# Editing a minibinder against a bacterial six-bladed beta-propeller

The binder covers the N-terminal tail of a bacterial six-bladed beta-propeller, the strand that follows it, and a neighboring patch of strands and loops.

Target sequence: MREGNAIYQVDIEGNQLQRIAGTGEQGYTGDGGLAINCTFNGPKGIAYSRQDHCLYIVDTENHIIRRMSLATGIIDTVLGNGERGDGPDGDPLNCMTDRPHGVCVHEGIVYVTDSESHRVRAISGLM

Starting binder, 64 residues: MIKFKLRRLTEEEEERVLAENDDFEFKDEDSAIYELETDDGDIYYFLAAKDDSTGYMIDIGEED

Predicted starting complex, target first:
């Protein structure tokens, strides 16, 4: 399991492992399609959200956050535009970030550590 | 098929991992850190809610 750029589902009780997102190739492709066929660039963070049954994935070297629906398998970008930067606040898809690392979901809000911008960002209204 | 060993870390081990690693800065008391070791000797950590039977893990890759 040394491909990188992929997300695995771990069945903790069944002790099984399955790739569910990313081909293993480095890139920024596949939004709007099945996550199993997308590419990532050095992802560092992941959070499961029970409220919308989605994974939020910090696609660090693409400077974005991706969201994958576990119900449909579809992935898209929910923060950033692929360019390295710091803001502006407002529409999340216009908000550039700089190598974000962490993400969590709490009470319907997605929090992101935008590490090289030295900020914690919050995204509301996604779910 | 990848062969691996999986275990839930003790509280002491979690504290050590959190102190040495910024990747889990959002850990809370309702979650646990799990260690996944492949038969090639690679070690991965991932976070999962204590009441969940499913976790999600990033395969970072080694280099290049």
């Amino acid at each position: 399991m040394r491909e990188g750029n992929a997300i695995y589902q771990v069945d903790i009780e069944g002790n099984q492992l399955q790739r569910i997102a990313g081909t293993g190739e480095q890139g920024y492709t596949g939004d709007g399609g099945l996550a199993i066929n997308c590419t990532f660039n050095g992802p560092k963070g992941i959070a499961y959200s029970r409220q919308d049954h989605c994974l939020y994935i910090v696609d660090t070297e693409n400077h974005i956050i991706r969201r994958m629906s576990l119900a449909t398998g579809i992935i898209d970008t929910v923060l950033g535009n692929g360019e390295r930067g710091d803001g502006p606040d407002g529409d999340p898809l216009n908000c550039m970030t700089d190598r974000p690392h962490g993400v969590c979901v709490h009470e319907g809000i997605v929090y992101v550590t935008d590490s090289e911008s030295h900020r914690v960002r919050a995204i509301s209204g996604l779910m | 098929m990848i062969k691996f060993k999986l275990r839930r870390l003790t509280e002491e081990e979690e504290e050590r991992v959190l102190a040495e690693n910024d990747d889990f800065e959002f850990k809370d008391e309702d979650s646990a850190i799990y260690e996944l070791e492949t038969d090639d000797g690679d070690i991965y950590y991932f976070l999962a809610a204590k009441d969940d039977s499913t976790g999600y893990m990033i395969d970072i890759g080694e280099e290049d």

At the start, the binder's fourth strand pairs with the target backbone at Tyr8, Val10 and Ile12, while its other strands cover target Met1, Val10, Ile12 and Leu17. All structures here are predictions, and effects on binding are computed from them rather than measured. Each variant is built from, and compared with, the best design so far, called the working design. Edits always refer to the binder.

## G61E

Q: What does G61E do in the binder's C-terminal loop?

A: Predicted affinity is about the same. Binder Gly61 only grazes target Glu3 and Gly4, and glutamate finds no lasting partner, so little seems to be gained or lost. The starting sequence remains the working design.

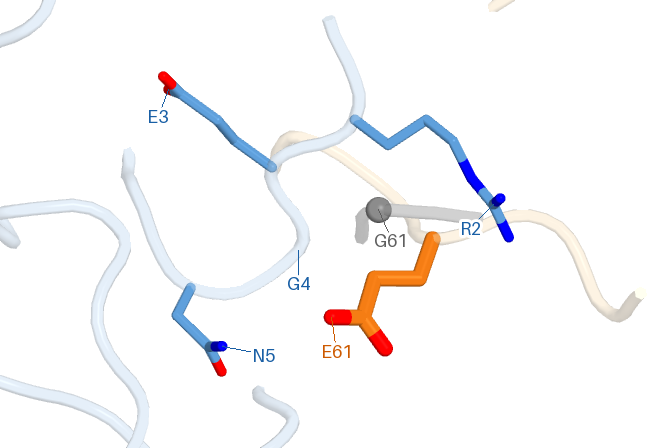
G61E, with the old residue in gray, the new one in orange, and target Arg2, Glu3, Gly4 and Asn5 in blue. These views use one predicted model apiece and draw its polar contacts as dashes; the discussion ignores those that don't recur across predictions.

## Y56K

Q: How does Y56K, on the fourth strand, affect the complex?

A: It brings a large predicted loss. Binder Tyr56 lies against target Gln9, Ile20, Tyr48, Leu55 and Leu70, whereas the lysine variant cannot be placed reliably. This mostly nonpolar pocket probably suits a ring far better than a charge that must shed water to enter. Tyr56 stays.

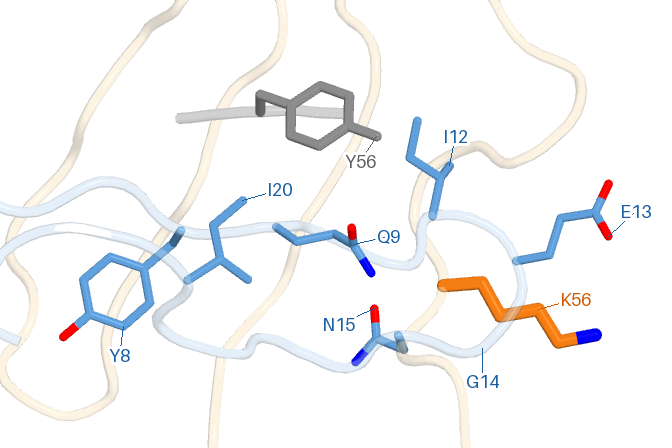
Y56K laid onto the earlier pose, with target Tyr8, Gln9, Ile12 and Ile20.

## D51S, S53G and G61E

Q: What follows when D51S and S53G, around the start of the fourth strand, accompany G61E?

A: The combination is computed to be favorable. Binder Ser51 gives up the aspartate's salt bridge to target Arg50. Gly53 keeps the backbone hydrogen bond to target Ile12 but leaves Glu13, and Glu61 only brushes the target's tail. Binder Ala48 now meets target Ile12.

Glycine may let the strand settle more comfortably, but neither D51S nor S53G is tested alone. All three edits enter the working design.

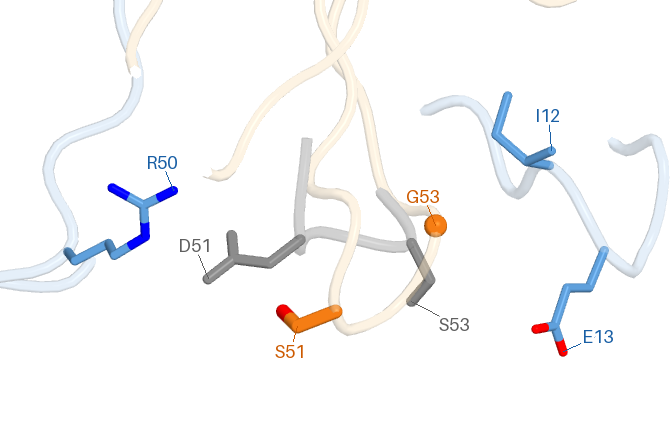
S53G and D51S beside target Ile12, Glu13 and Arg50.

## Y56F and D59E

Q: Y56F removes a hydroxyl, and D59E lengthens an acid just past the fourth strand. What is the result?

A: Predicted affinity is much higher. Binder Phe56 keeps the tyrosine's partners and adds target Ile46. Glu59 preserves the backbone pairing with target Gly4 and Ala6 and adds a hydrogen bond to the backbone of Asn5. Binder Thr38 and Asp42 also reach target Met1.

Phenylalanine may be easier to bury, and glutamate may benefit from its reach, though their contributions cannot be separated. Both are carried forward.

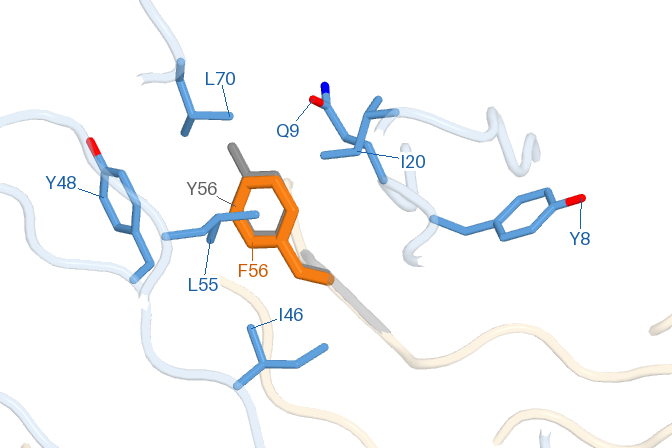
Y56F among target Gln9, Ile20, Ile46, Tyr48, Leu55 and Leu70.

## E59Q and E62W

Q: What happens when E59Q and E62W replace two acids in the C-terminal loop?

A: They are predicted to destabilize the complex strongly. Binder Gln59 keeps the backbone pairing but loses the hydrogen bond to target Asn5 and the packing against Ala6. Glu62 rests on target Met1, while Trp62 finds no stable contact. Either edit could loosen the hold on the target's tail, and neither is kept.

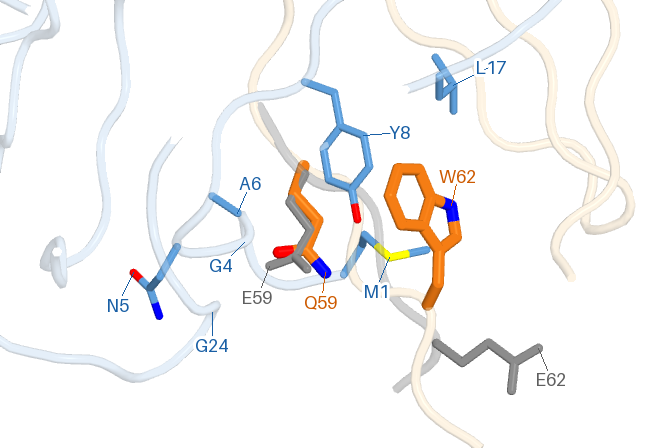
E59Q and E62W with target Met1, Gly4, Asn5, Ala6 and Tyr8.

## I2L, Y34L and L36Q

Q: How does the binder respond to I2L near its N-terminus, plus Y34L and L36Q on its second strand?

A: Predicted affinity is far lower. Binder Ile2, Tyr34 and Leu36 cover target Met1, Ile12 and Leu17, respectively, and the variant has no dependable placement. A polar glutamine facing Leu17 is a plausible cost, as is the missing ring over Ile12. The working design is unchanged.

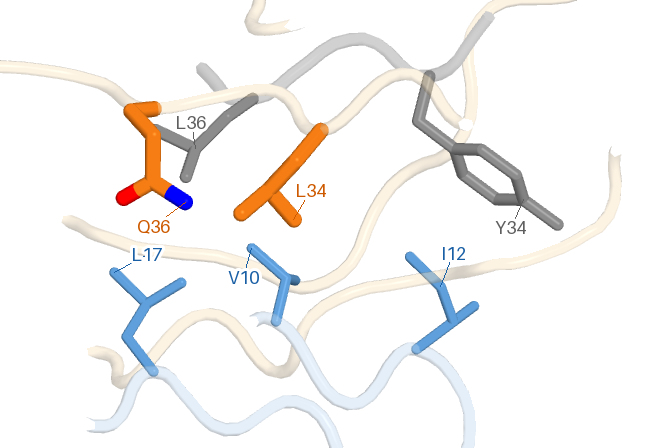
Y34L and L36Q laid onto the earlier pose, facing target Val10, Ile12 and Leu17.

## M1S, F4W and D39V

Q: What comes of F4W on the first strand, together with the loop edits M1S and D39V?

A: The set is computed to be highly unfavorable. Binder Phe4 sits against target Asn15 and Leu17, Asp39 skims target Met1, and the binder's own Met1 has no regular partner. The variant's pose is uncertain, so crowding by the larger tryptophan is only one possibility. All three edits are dropped.

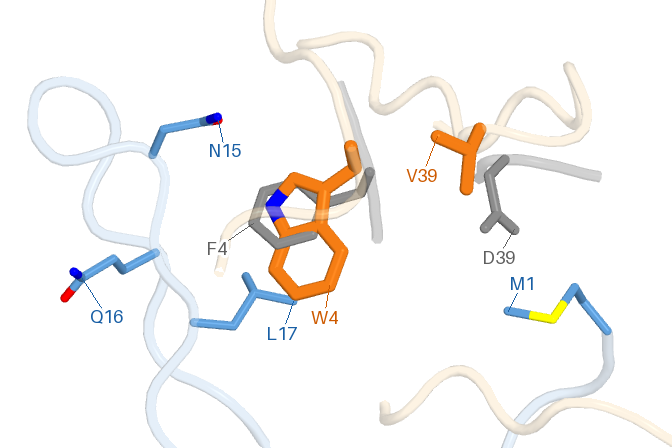
F4W and D39V with target Met1, Asn15, Gln16 and Leu17.

## E61R

Q: E61R reverses a charge beside target Arg2. Which way does the prediction move?

A: There is a predicted gain. In the working design, binder Glu61 now forms a salt bridge with target Arg2. Arg61 replaces this with neighboring like charges, while keeping the backbone hydrogen bond to Arg2 and the packing against Arg2 and Gly4.

These local contacts do not explain the gain. More distant ones may contribute, as binder Asp23 engages target His101 and Thr113, and binder Glu25 meets target Ala47. Arg61 joins the working design.

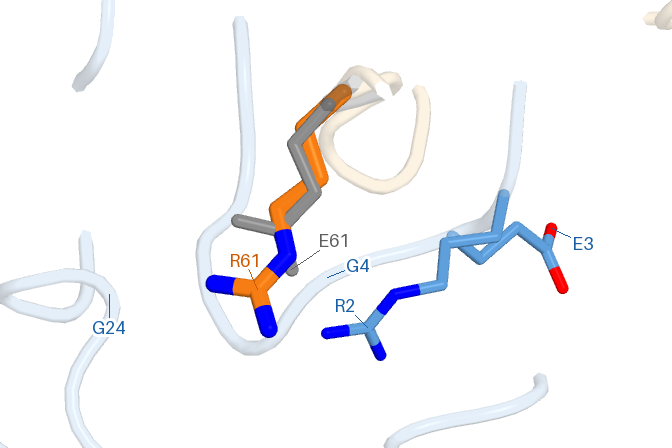
E61R near target Arg2, Glu3, Gly4 and Gly24.

## F4H and I60N

Q: What is the effect of making two nonpolar positions polar with F4H and I60N?

A: The predicted loss is large. Binder His4 still touches target Asn15 and Leu17 and even hydrogen-bonds to Asn15. In the C-terminal loop, Asn60 gives up the isoleucine's contact with target Met1. The new hydrogen bonding apparently cannot repay the reduced nonpolar cover at one or both sites. Phe4 and Ile60 stay.

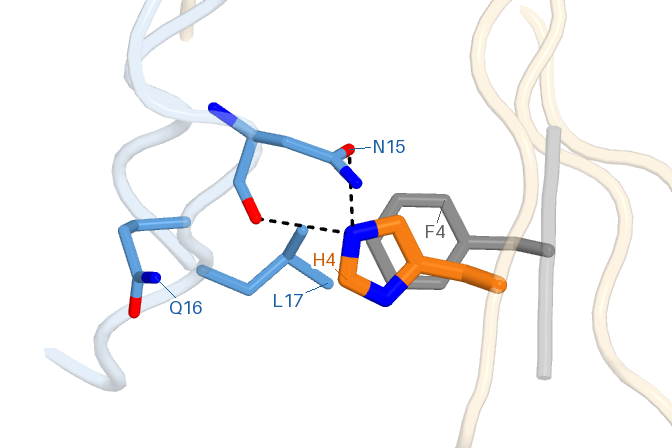
F4H beside target Asn15, Gln16 and Leu17.

## E59R

Q: How does the charge reversal E59R fare?

A: It is computed to be strongly unfavorable. Binder Arg59 retains the backbone bond to target Ala6 and the contact with Tyr8, but loses the glutamate's hydrogen bonds to Gly4 and Asn5. Together with the Gln59 variant, this suggests that this target loop prefers an acid, which can accept hydrogen bonds from backbone amides. Glu59 is retained.

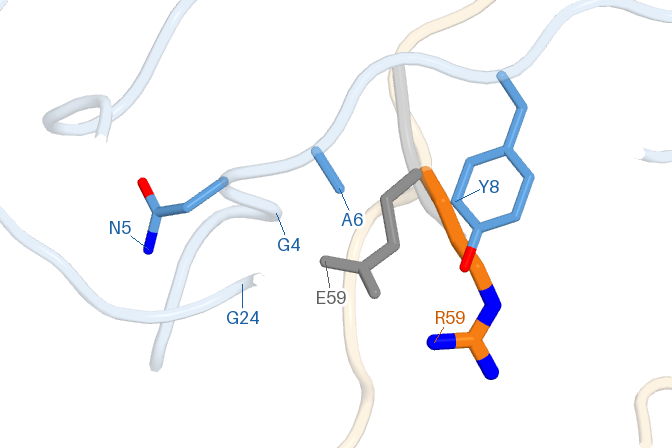
E59R with target Gly4, Asn5, Ala6 and Tyr8.

## D30E and Y34L

Q: What if Y34L is paired with the loop edit D30E?

A: Predicted affinity is much lower. Binder Glu30 loses the aspartate's faint contact with target Arg50. Leu34 still meets target Ile12, but binder Leu6 no longer does, and binder Ile2 leaves target Met1 and Leu17. The tyrosine ring may organize this face of the sheet, although Y34L is never tested alone. Neither edit is adopted.

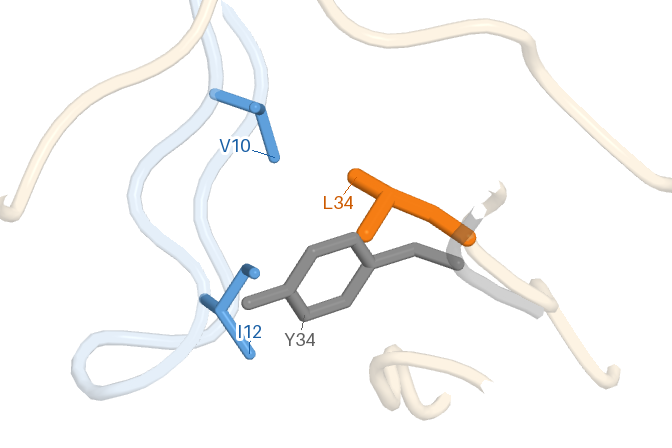
Y34L with target Val10 and Ile12, the earlier binder laid onto the new pose.

## E25Y and I58Q

Q: What do E25Y, in a loop, and I58Q, on the fourth strand, do together?

A: The pair is predicted to destabilize the complex greatly. Binder Glu25 touches target Ala47 and hydrogen-bonds to the backbone of Tyr48, whereas Tyr25 lies on target Thr113. Gln58 stays against target Pro43, Lys44 and Ile46 but loses Glu3. The missing hydrogen bond or a polar amide beside nonpolar groups could be responsible. Both edits are discarded.

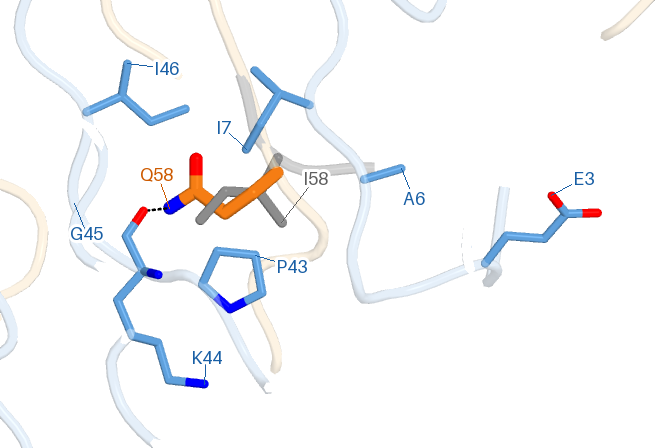
I58Q among target Glu3, Pro43, Lys44 and Ile46.

## F4K

Q: F4K puts a charge on the first strand. What follows?

A: A large predicted loss follows. Binder Lys4 keeps neither of the ring's contacts with target Asn15 and Leu17. The binder shifts, and its Ile2 and Leu6 lose packing too. This single edit suggests that Phe4 helps seat the whole first strand, and the working design keeps it.

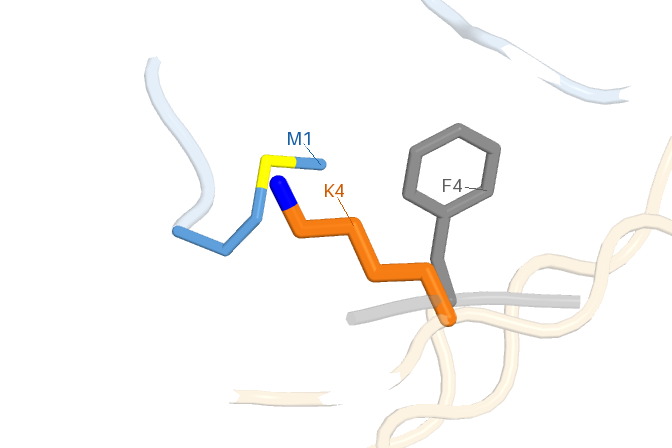
F4K with target Met1, the earlier binder laid onto the new pose.

## F26L and D30N

Q: How do the loop edits F26L and D30N compare with the working design?

A: They are computed to be very unfavorable. Binder Phe26 rests against target Cys104, while the smaller leucine only skims Cys104 and His106. Asn30 loses a marginal contact with target Arg50. Reduced packing is a plausible cause, but removing a negative charge near that arginine could also matter. The variant is set aside.

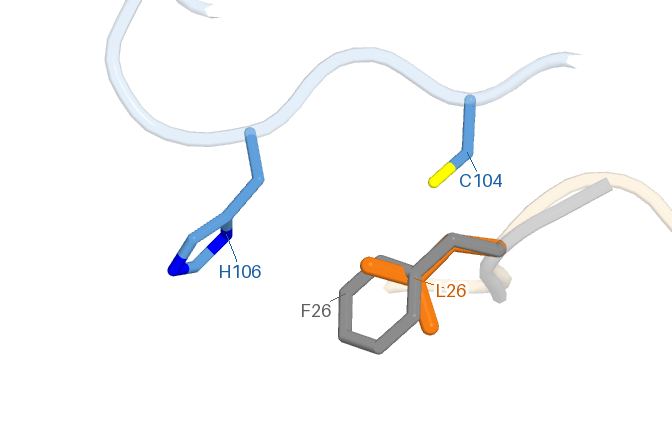
F26L beside target Cys104 and His106.

## D28N, F56A and R61M

Q: What results from F56A combined with the loop edits D28N and R61M?

A: Predicted affinity is far lower, and no trustworthy pose emerges. Binder Asp28 has no steady partner to lose, and Arg61 lies along target Arg2 and Gly4. Ala56 is too small to fill the target pocket around Ile20, Ile46 and Leu55, making it the likeliest cause, though it is not isolated. None of the edits is kept.

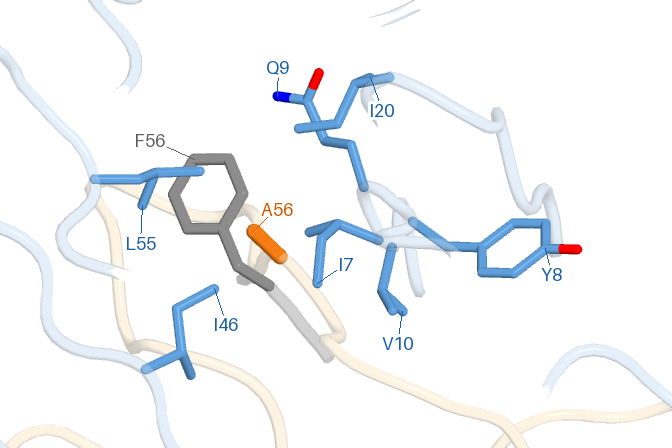
F56A with target Gln9, Ile20, Ile46 and Leu55.

## D40E

Q: D40E lengthens a loop side chain by one methylene. What does that do?

A: It is predicted to destabilize the complex severely. Binder Asp40 hydrogen-bonds to the backbone of target Met1, which Glu40 hardly reaches. Binder Tyr44 also loses its bond to that backbone. Since the charge is unchanged, geometry probably matters here. Asp40 stays.

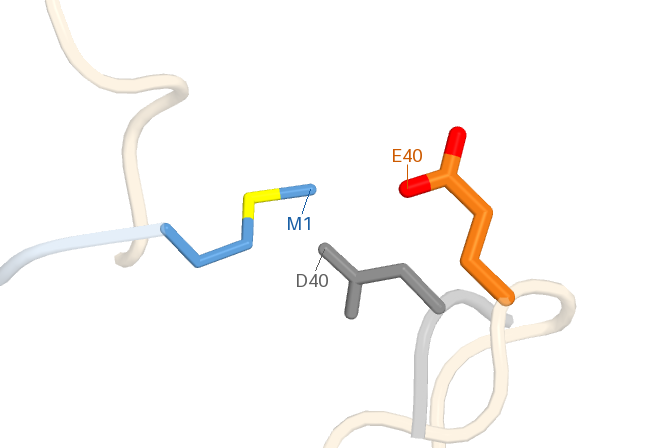
D40E next to target Met1.

## D39G

Q: What about D39G in the same loop?

A: This is a predicted loss, though a less severe one. Binder Asp39 only brushes target Met1, and glycine makes no lasting contact. Binder Asp40 and Tyr44 both lose their hydrogen bonds to that methionine's backbone, so added flexibility may unsettle the loop. The edit is not carried forward.

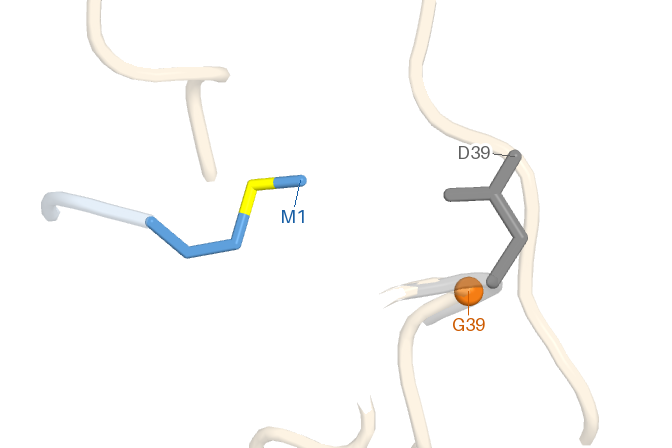
D39G next to target Met1.

## R61L

Q: What happens when R61L makes this loop position nonpolar?

A: Predicted affinity is essentially unchanged. Binder Leu61 keeps the backbone bond to target Arg2 and the packing against Arg2 and Gly4, suggesting that these contacts need no positive charge. The working design keeps Arg61.

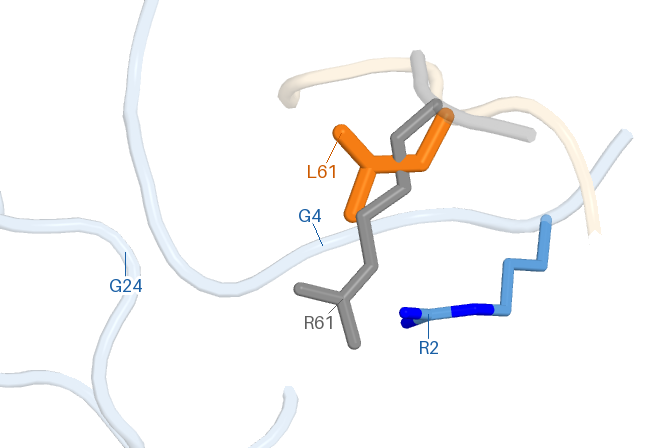
R61L near target Arg2, Gly4 and Gly24.

## The design with D51S, S53G, Y56F, D59E and G61R

The best design overall is the one reached with E61R. Its interface is modelled with confidence, and its predicted affinity is much higher than that of the starting binder.

Final sequence: MIKFKLRRLTEEEEERVLAENDDFEFKDEDSAIYELETDDGDIYYFLAAKSDGTGFMIEIREED

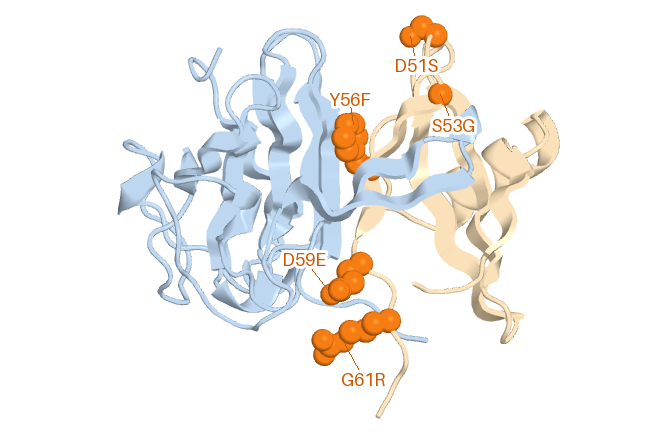
The final complex, with the target in pale blue, the binder in pale orange, and side chains that differ from the start as orange spheres.

## What this target wants from a binder

The predictions favor a binder strand that pairs with the target backbone at Tyr8, Val10 and Ile12, followed by a loop running along Ala6, Gly4 and Arg2. On that strand they favor an aromatic ring at position 56, phenylalanine in the best design, and a nonpolar residue at 58. Binder Phe4 is favored over target Asn15 and Leu17. Binder Phe26, Tyr34, Leu36 and Ile60 also appear worth keeping, although the evidence for them, as for Ile58, comes from combined edits.

Around the target's tail, the predictions favor precisely placed acids: binder Glu59 near target Asn5, and binder Asp40, apparently supported by Asp39, at target Met1. Binder position 61 accepts arginine or leucine about equally, and its salt bridge to target Arg2 is dispensable.

They disfavor lysine in place of the rings at 4 and 56, arginine at 59, glutamate at 40 and glycine at 39. Variants that shrink interface rings to aliphatic side chains or make nonpolar contacts polar also have lower predicted affinity, even when new hydrogen bonds appear.